Biochemist: The surface our nanobody covers is largely helical, with some strand and loop alongside. It belongs to an EthD domain-containing protein from Paraburkholderia sacchari.

Target: MFTAVILMKRKDGTTREEFLDYYRDRHGPLMVTLMKDKGLVSYEHFPLNLDAYPGLHLSPEAKEWDAVSIYTYESQQKCEECWSIPEVIVDSQNFMNQTTMITIPVDRRMVFP

Starting nanobody: QVQLVESGGGLVQPRGSLRLSCAASGFEVGLFLMSWYRQAPGKEREMVSTIEAIDGSTNYSDSVKGRFTISRDNAKNTVYLHMNSLKPEDTAVYYCNAEMWMFSPWGQGTQVTVSS

A model of the two together, with the target as the first chain:
Amino acid sequence: MFTAVILMKRKDGTTREEFLDYYRDRHGPLMVTLMKDKGLVSYEHFPLNLDAYPGLHLSPEAKEWDAVSIYTYESQQKCEECWSIPEVIVDSQNFMNQTTMITIPVDRRMVFP
Amino acid sequence: QVQLVESGGGLVQPRGSLRLSCAASGFEVGLFLMSWYRQAPGKEREMVSTIEAIDGSTNYSDSVKGRFTISRDNAKNTVYLHMNSLKPEDTAVYYCNAEMWMFSPWGQGTQVTVSS
Repeated sequence: MFTAVILMKRKDGTTREEFLDYYRDRHGPLMVTLMKDKGLVSYEHFPLNLDAYPGLHLSPEAKEWDAVSIYTYESQQKCEECWSIPEVIVDSQNFMNQTTMITIPVDRRMVFP
Repeated sequence: QVQLVESGGGLVQPRGSLRLSCAASGFEVGLFLMSWYRQAPGKEREMVSTIEAIDGSTNYSDSVKGRFTISRDNAKNTVYLHMNSLKPEDTAVYYCNAEMWMFSPWGQGTQVTVSS
């Protein structure tokens, strides 16, 4: 199993609503279509919701970001192959800023449901 | 499977020319930042030239400006480094690199030797 985290910012000149709608309705389904038979095990969206919860003390750095994705693949090689698919790169450019995104390999641990 | 294979290195006289090739498989070179690096014995690997994804904007280190040209042939899925006016200090192993999100594959390198 190989798990990667992506922190992303919306494409310049787009609203957060435009970003989140494209992410949910266009990008997410396309990624599943492209990757489900190429070693994708799970794919999760975590849109940031920084303004919805009154009384939170948030670090200033959190406000720079719009969403987190978590991908799990059967292997690192499968992740590399999937992320090399041209449609993955091209569609990501339609709604997110690829130059500022952060990609992080992680060890997935289920400590509690 | 993602792979980069460099070729075209060899022994050359000063002021000579070489063309290096970086053949890619498993991805399209035009969609990623492609770079040439070099490493001389006992030195750290250094950037030589880059070519940007899509628009193909190029950049060069000061040591090679005006002498080296990076180019890309998307139909052959290959990146080139045209090296002119070669100097003994250009002697190094030359590596091709792609920046593919968290993955940054390297080729095995090709030796360029400029006789002194």

Structural biologist: All structures and changes in binding here come from computation, not measurement. Numbering runs sequentially along each chain, without an antibody scheme. The binder's CDR3 lies against the target's W83 and its neighbours, while CDR1 covers the target's P86 and I89. Each round modifies the best design so far, the parent sequence.

Biochemist: Take W101M in CDR3. The tryptophan contacts the target's W83, V88, I89, S92, Q98 and M101, and hydrogen-bonds to Q98.

Structural biologist: It is predicted to be tolerated, with no real gain, so the parent stays. Methionine loses V88 and the hydrogen bond but keeps the rest, suggesting that a flexible hydrophobic chain can substitute for the ring.

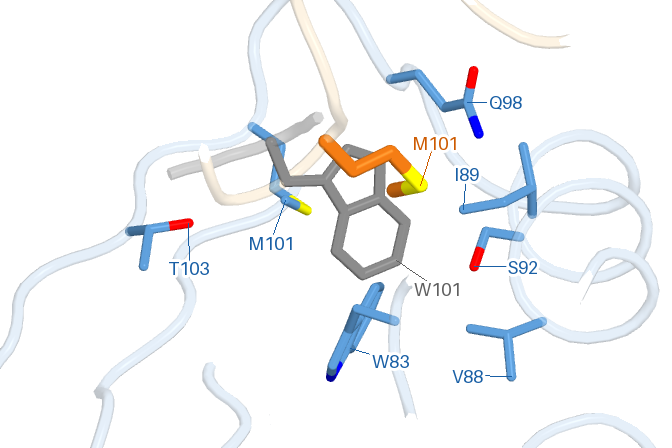
Binder W101M near target W83, I89 and Q98, with the old side chain gray, the new one orange and target residues blue. These views use one predicted model apiece and draw its polar contacts as dashes; the text follows the consensus of the predictions, so the two can differ.

Biochemist: What about M102W? This methionine touches the target's F2, W83, T103, I104 and P105, with a backbone hydrogen bond to T103.

Structural biologist: That ranks worse and is dropped. No reliable pose emerges, perhaps because the rigid indole cannot fit where methionine bends.

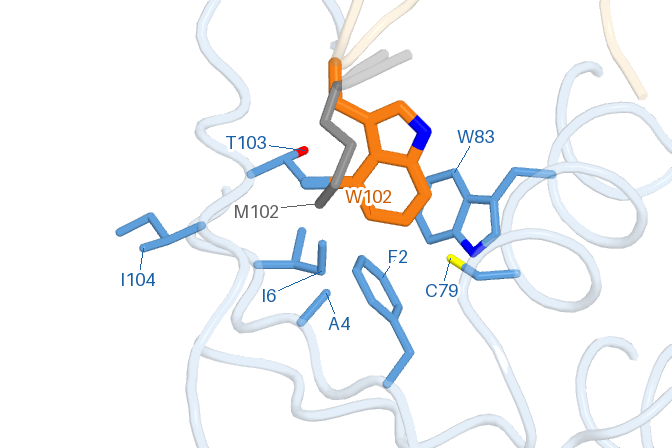
M102W with target F2, W83 and T103.

Biochemist: In CDR1, F32H replaces a ring resting on the target's I89.

Structural biologist: It comes out ahead in the prediction and enters the parent sequence. Histidine still rests on I89, so the contacts don't explain the gain. A smaller, more polar ring may suit a partly exposed spot.

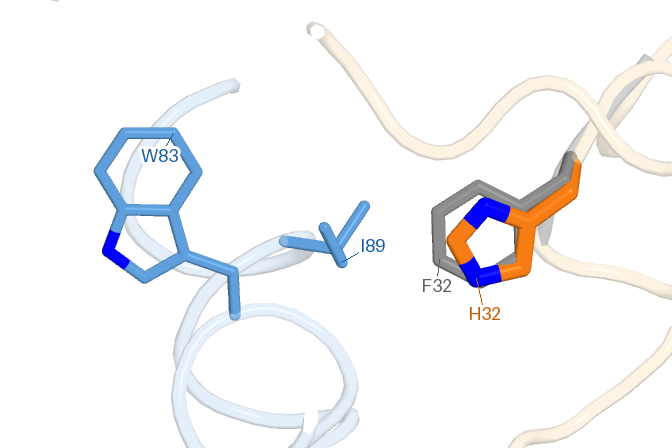
F32H beside target W83 and I89.

Biochemist: And F27Q with F103Y? F27 in CDR1 grazes the target's S84, while F103 in CDR3 lies against its C79, E80 and W83.

Structural biologist: The pair is far inferior by the score, with no dependable pose, and is discarded. Glutamine might undermine the CDR1 fold, or tyrosine's hydroxyl might be awkward to bury; this round cannot separate them.

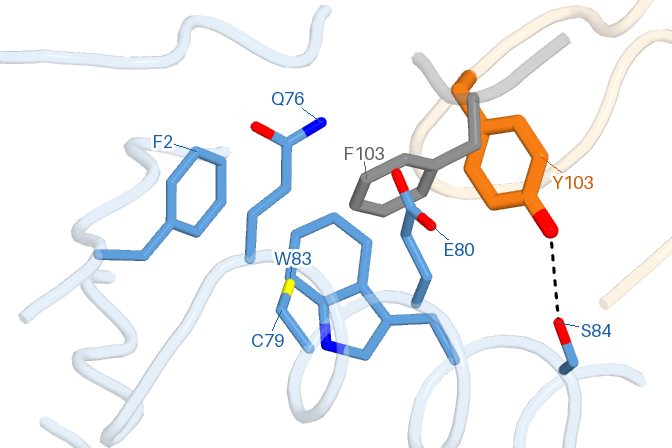
F103Y with target C79, E80 and W83.

Biochemist: E99D shortens a CDR3 residue that has no consistent target contact.

Structural biologist: The modelled interaction gets weaker, so E99 stays. Aspartate makes no steady contact either, but the binder's W101 loses its hydrogen bond to the target's Q98, which suggests an indirect effect on the loop.

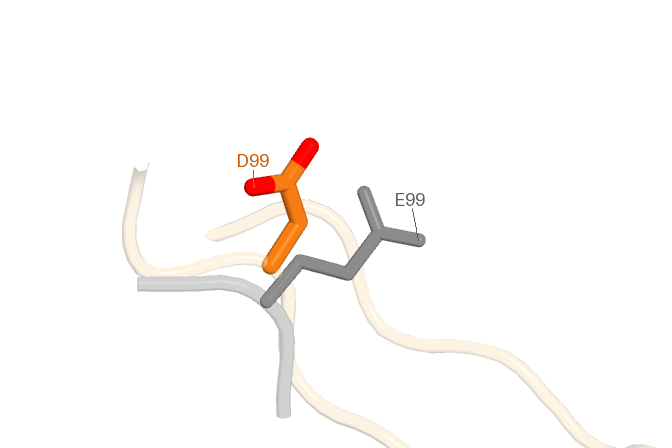
E99D, with no target residue near enough to draw.

Biochemist: What does W101M do now that H32 is present? The tryptophan still spans the target's W83, I89 and Q98.

Structural biologist: Again it ranks about level and is not kept. Methionine also reaches the target's M96, while the binder's M102 gains C79 but loses F2 and T103. Those shifts may cancel out.

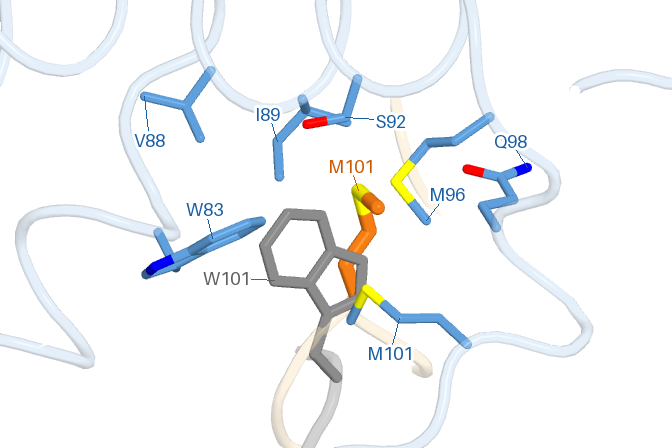
W101M with target W83, M96 and Q98.

Biochemist: Consider H32Y with W101I. Both old rings touch the target's I89, and the tryptophan also covers W83.

Structural biologist: Together they are predicted to be severely damaging, and neither is retained. The model finds no convincing pose. A larger ring at 32 or a branched chain at 101 could upset packing around I89.

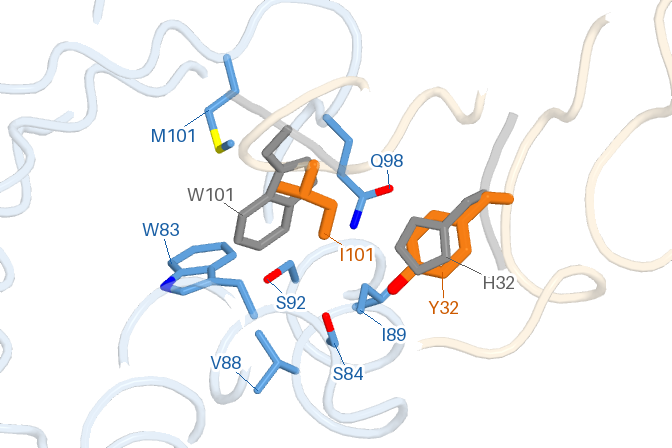
H32Y and W101I around target W83 and I89.

Biochemist: How about M102S with F103M? In this parent, M102 meets the target's F2, A4, W83, T103 and P105, and F103 meets C79, E80 and W83.

Structural biologist: The pair falls far behind in the prediction, without a credible pose, and the parent stands. Shrinking one side chain and removing the other's ring probably strips hydrophobic cover from W83.

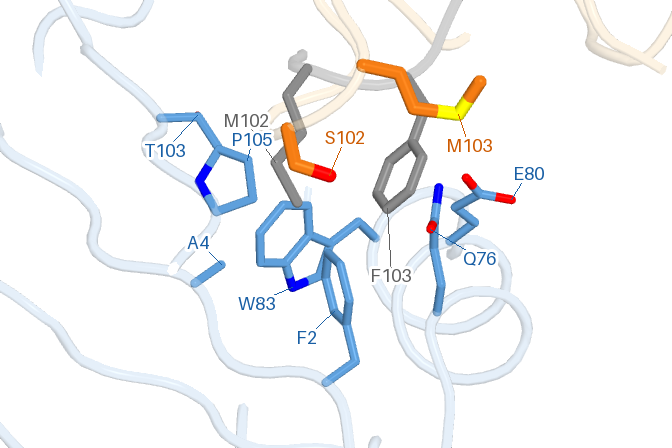
M102S and F103M near target E80, W83 and T103.

Biochemist: L33Y alters a CDR1 leucine with no regular partner on the target.

Structural biologist: The ranking is essentially unchanged, and leucine stays. Tyrosine finds no steady partner here either, which probably explains the indifference.

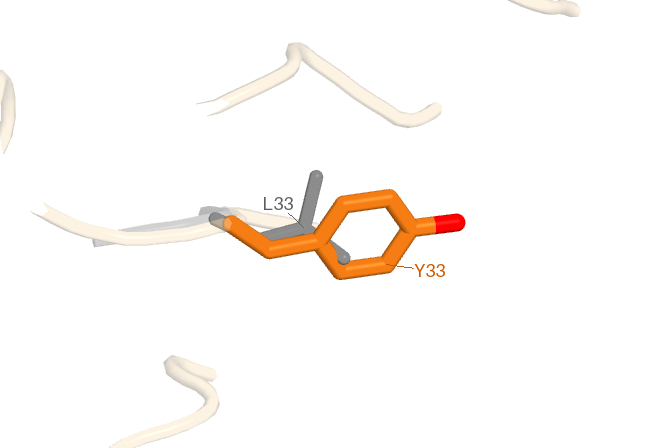
L33Y, with no target residue close enough to show.

Biochemist: Then L31I with W101Y? L31 in CDR1 now lies over the target's P86, I89 and V90, and W101 holds its patch around W83.

Structural biologist: This ranks far worse and is set aside, with no trustworthy pose. Branching near the backbone at 31, or a hydroxyl in the hydrophobic patch at 101, might be responsible.

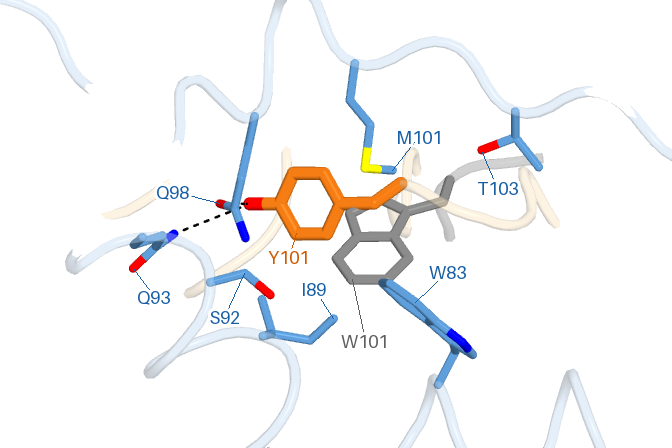
W101Y with target W83, I89 and Q98.

Biochemist: What about L31H alone, at that same contact with the target's P86, I89 and V90?

Structural biologist: The modelled interaction gets much weaker and the pose becomes uncertain, so L31 remains. These partners are all nonpolar, and a polar imidazole probably matches them poorly.

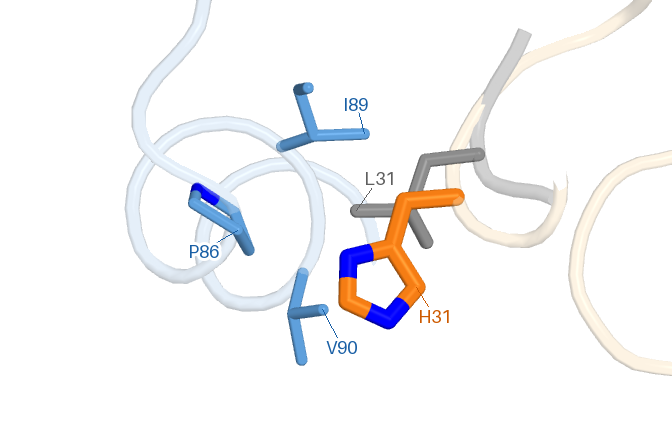
L31H facing target P86, I89 and V90.

Biochemist: I54V comes with M102R. I54 in CDR2 only brushes the target's Q93, whereas M102 sits among A4, W83 and T103.

Structural biologist: By the score this is far inferior, and it is not adopted. No pose is secure. Burying arginine's charge in a largely nonpolar site is the likelier problem, though it isn't isolated.

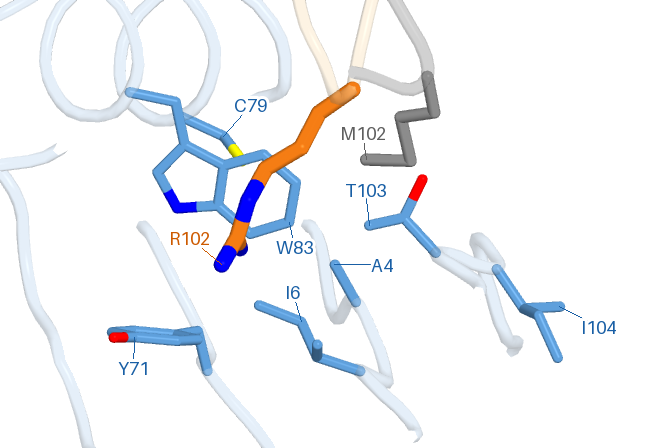
M102R overlaid on the earlier design's pose, near target A4, I6 and W83.

Biochemist: And F27D with H32W? F27 skims the target's S84, and H32 touches I89.

Structural biologist: They come out far behind in the prediction and are dropped, with no settled pose. Aspartate could destabilize CDR1, or tryptophan could crowd I89.

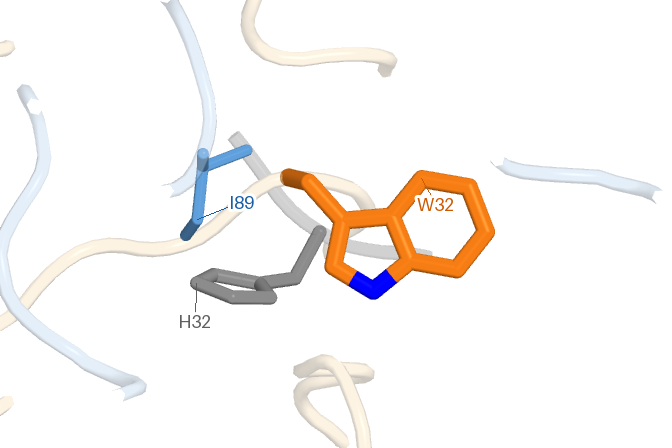
H32W beside target I89.

Biochemist: Take E28Y with M100T. E28 in CDR1 leans on the target's P86, and M100 in CDR3 on S84.

Structural biologist: That is predicted to be very damaging, so the parent is unchanged. With no reliable pose, added bulk at 28 and lost reach at 100 both remain possible causes.

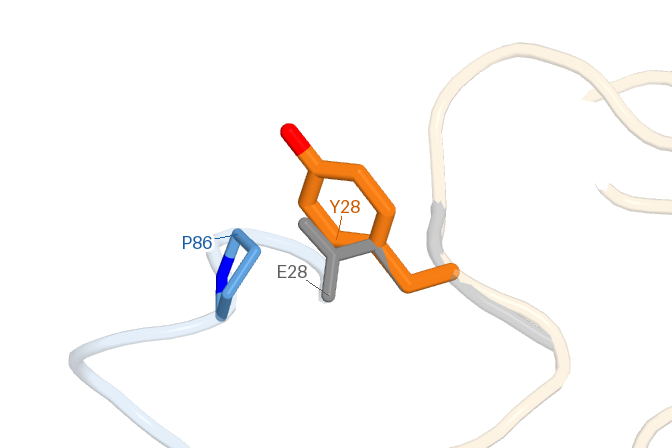
E28Y placed on the earlier design's pose, next to target P86.

Biochemist: What does W101I do by itself to the patch around the target's W83, I89 and Q98?

Structural biologist: It is predicted to be tolerated, ranking level, and is not carried forward. Isoleucine keeps the target's W83, I89, Q98 and M101, giving up V88, S92 and the hydrogen bond. The hydrophobic contacts it retains seem sufficient, which points to H32Y, or the combination, in the earlier pair.

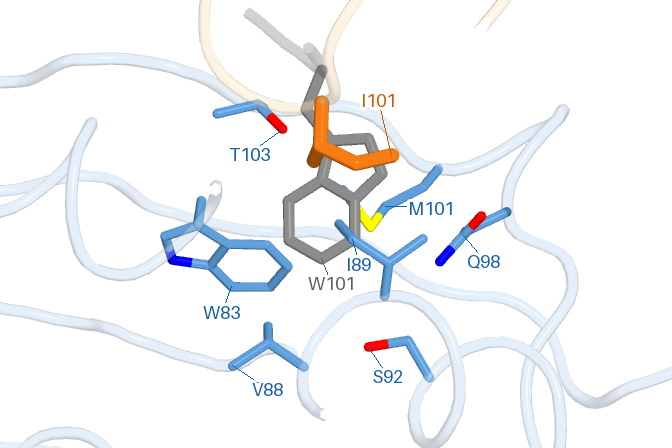
W101I with target W83, I89 and Q98.

Biochemist: Now L31N with I54V. L31 covers the target's P86, I89 and V90, and I54 scarcely meets Q93.

Structural biologist: The variant ranks much worse, lacks a dependable pose and is discarded. As with histidine, polarity at 31 is a plausible cause, although valine may contribute.

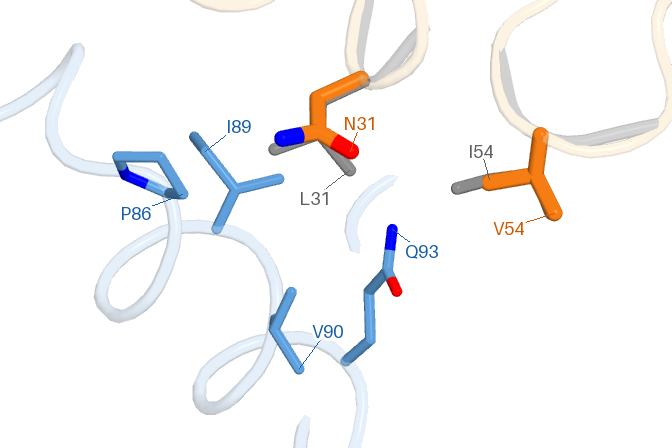
L31N and I54V superposed on the earlier design's pose, with target P86, I89, V90 and Q93.

Biochemist: What if E99D and W101M come together? E99 has no steady contact, and W101 packs around the target's W83 and hydrogen-bonds to Q98.

Structural biologist: The combination is predicted to be advantageous and becomes the parent sequence. D99 just reaches the target's Q98, and the new methionine touches its W83, I89, S92, M96, Q98 and M101. The binder's M102 gains I6 and C79 while losing F2 and the backbone bond to T103, and E28 leaves P86. Neither replacement helps alone, so perhaps removing the indole lets the loop settle in a way that suits aspartate.

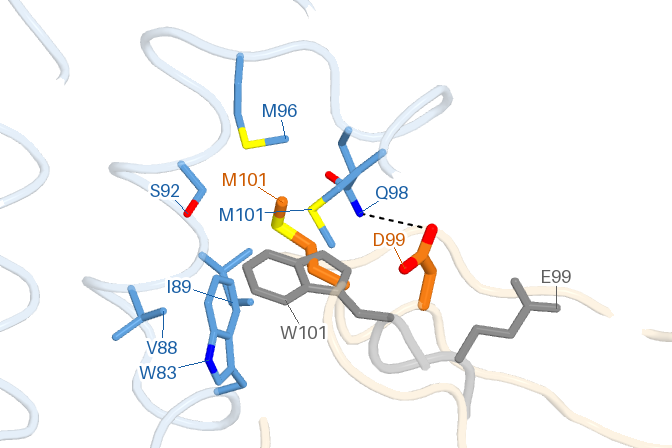
E99D and W101M near target W83, M96 and Q98.

Biochemist: How does L33Y fare with I54G? Neither old residue steadily touches the target in this parent.

Structural biologist: The pair is superior by the score, and both are kept. Y33 now lies against the target's Q98 and T99, while G54 makes no steady contact. Tyrosine's ring and hydroxyl suit such a polar edge. Glycine or the altered CDR3 may let it get there, but the credit cannot be divided.

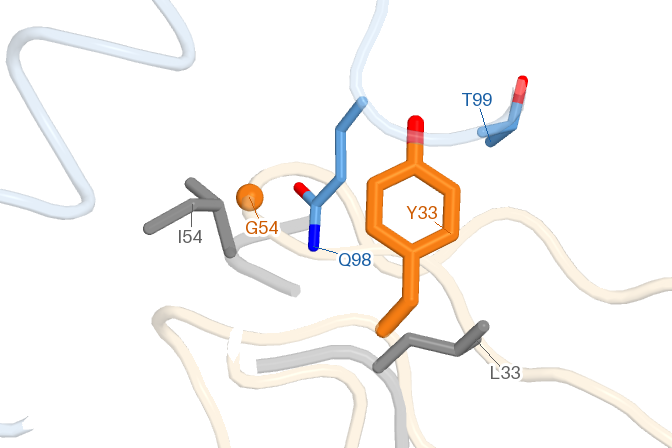
L33Y and I54G with target Q98 and T99.

Biochemist: And M100L with M102L? M100 rests on the target's S84, and M102 on I6, C79 and W83.

Structural biologist: The modelled interaction becomes far weaker, with no convincing pose, so both methionines stay. Leucine is also hydrophobic, so its shorter, branched shape may be the difficulty at either position.

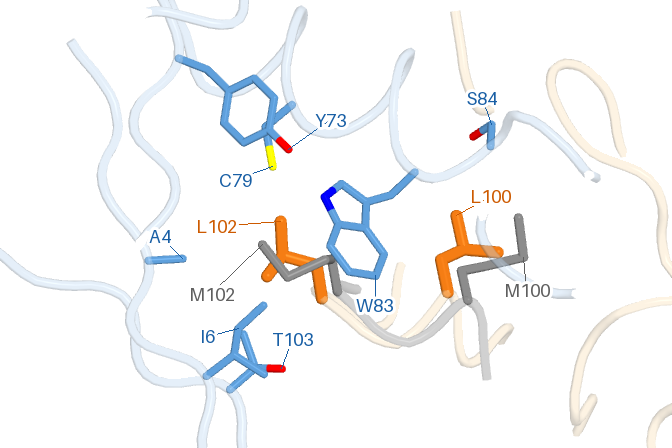
M100L and M102L near target I6, C79, W83 and S84.

Biochemist: Which design leads overall?

Structural biologist: The one carrying F32H, L33Y, I54G, E99D and W101M. It ranks far better than the start, and its interface is predicted with confidence.

Its sequence is: QVQLVESGGGLVQPRGSLRLSCAASGFEVGLHYMSWYRQAPGKEREMVSTIEAGDGSTNYSDSVKGRFTISRDNAKNTVYLHMNSLKPEDTAVYYCNADMMMFSPWGQGTQVTVSS

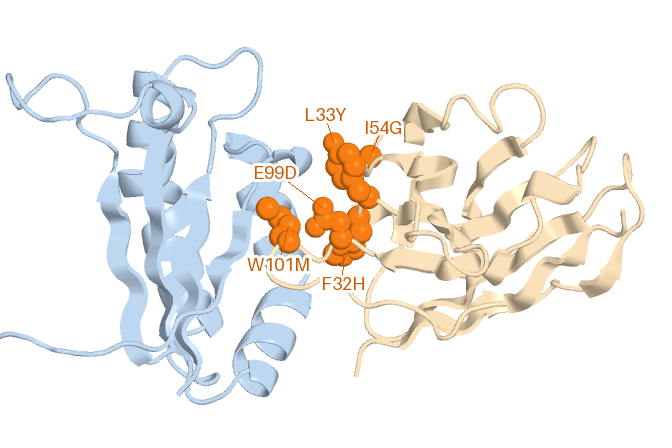
The final complex, with the target pale blue, the binder pale orange and side chains differing from the start as orange spheres.

Biochemist: So what does this target want from a binder?

Structural biologist: The predictions favor hydrophobic CDR3 side chains around the target's W83: methionine at binder position 101, methionine at 102 reaching I6 and C79, and phenylalanine at 103 against E80, with M100 nearby on S84. Position 101 also accepts tryptophan or isoleucine, whereas every variant changing 102 ranks worse.

In CDR1 they favor leucine at 31, on the target's P86 and V90 with a backbone hydrogen bond to Q93, and a compact histidine at 32 on I89. At the polar edge, the binder's D99 hydrogen-bonds to the target's Q98 and Y33 covers Q98 and T99. These two are favored only in company, D99 with the binder's M101 and Y33 in the design that also has G54.

The predictions argue against histidine at 31 and tryptophan at 102. Less certainly, since the evidence comes from paired replacements, they also discourage other polar residues at 31, larger rings at 32, small, charged or branched side chains at 102, and changes to F27 or F103.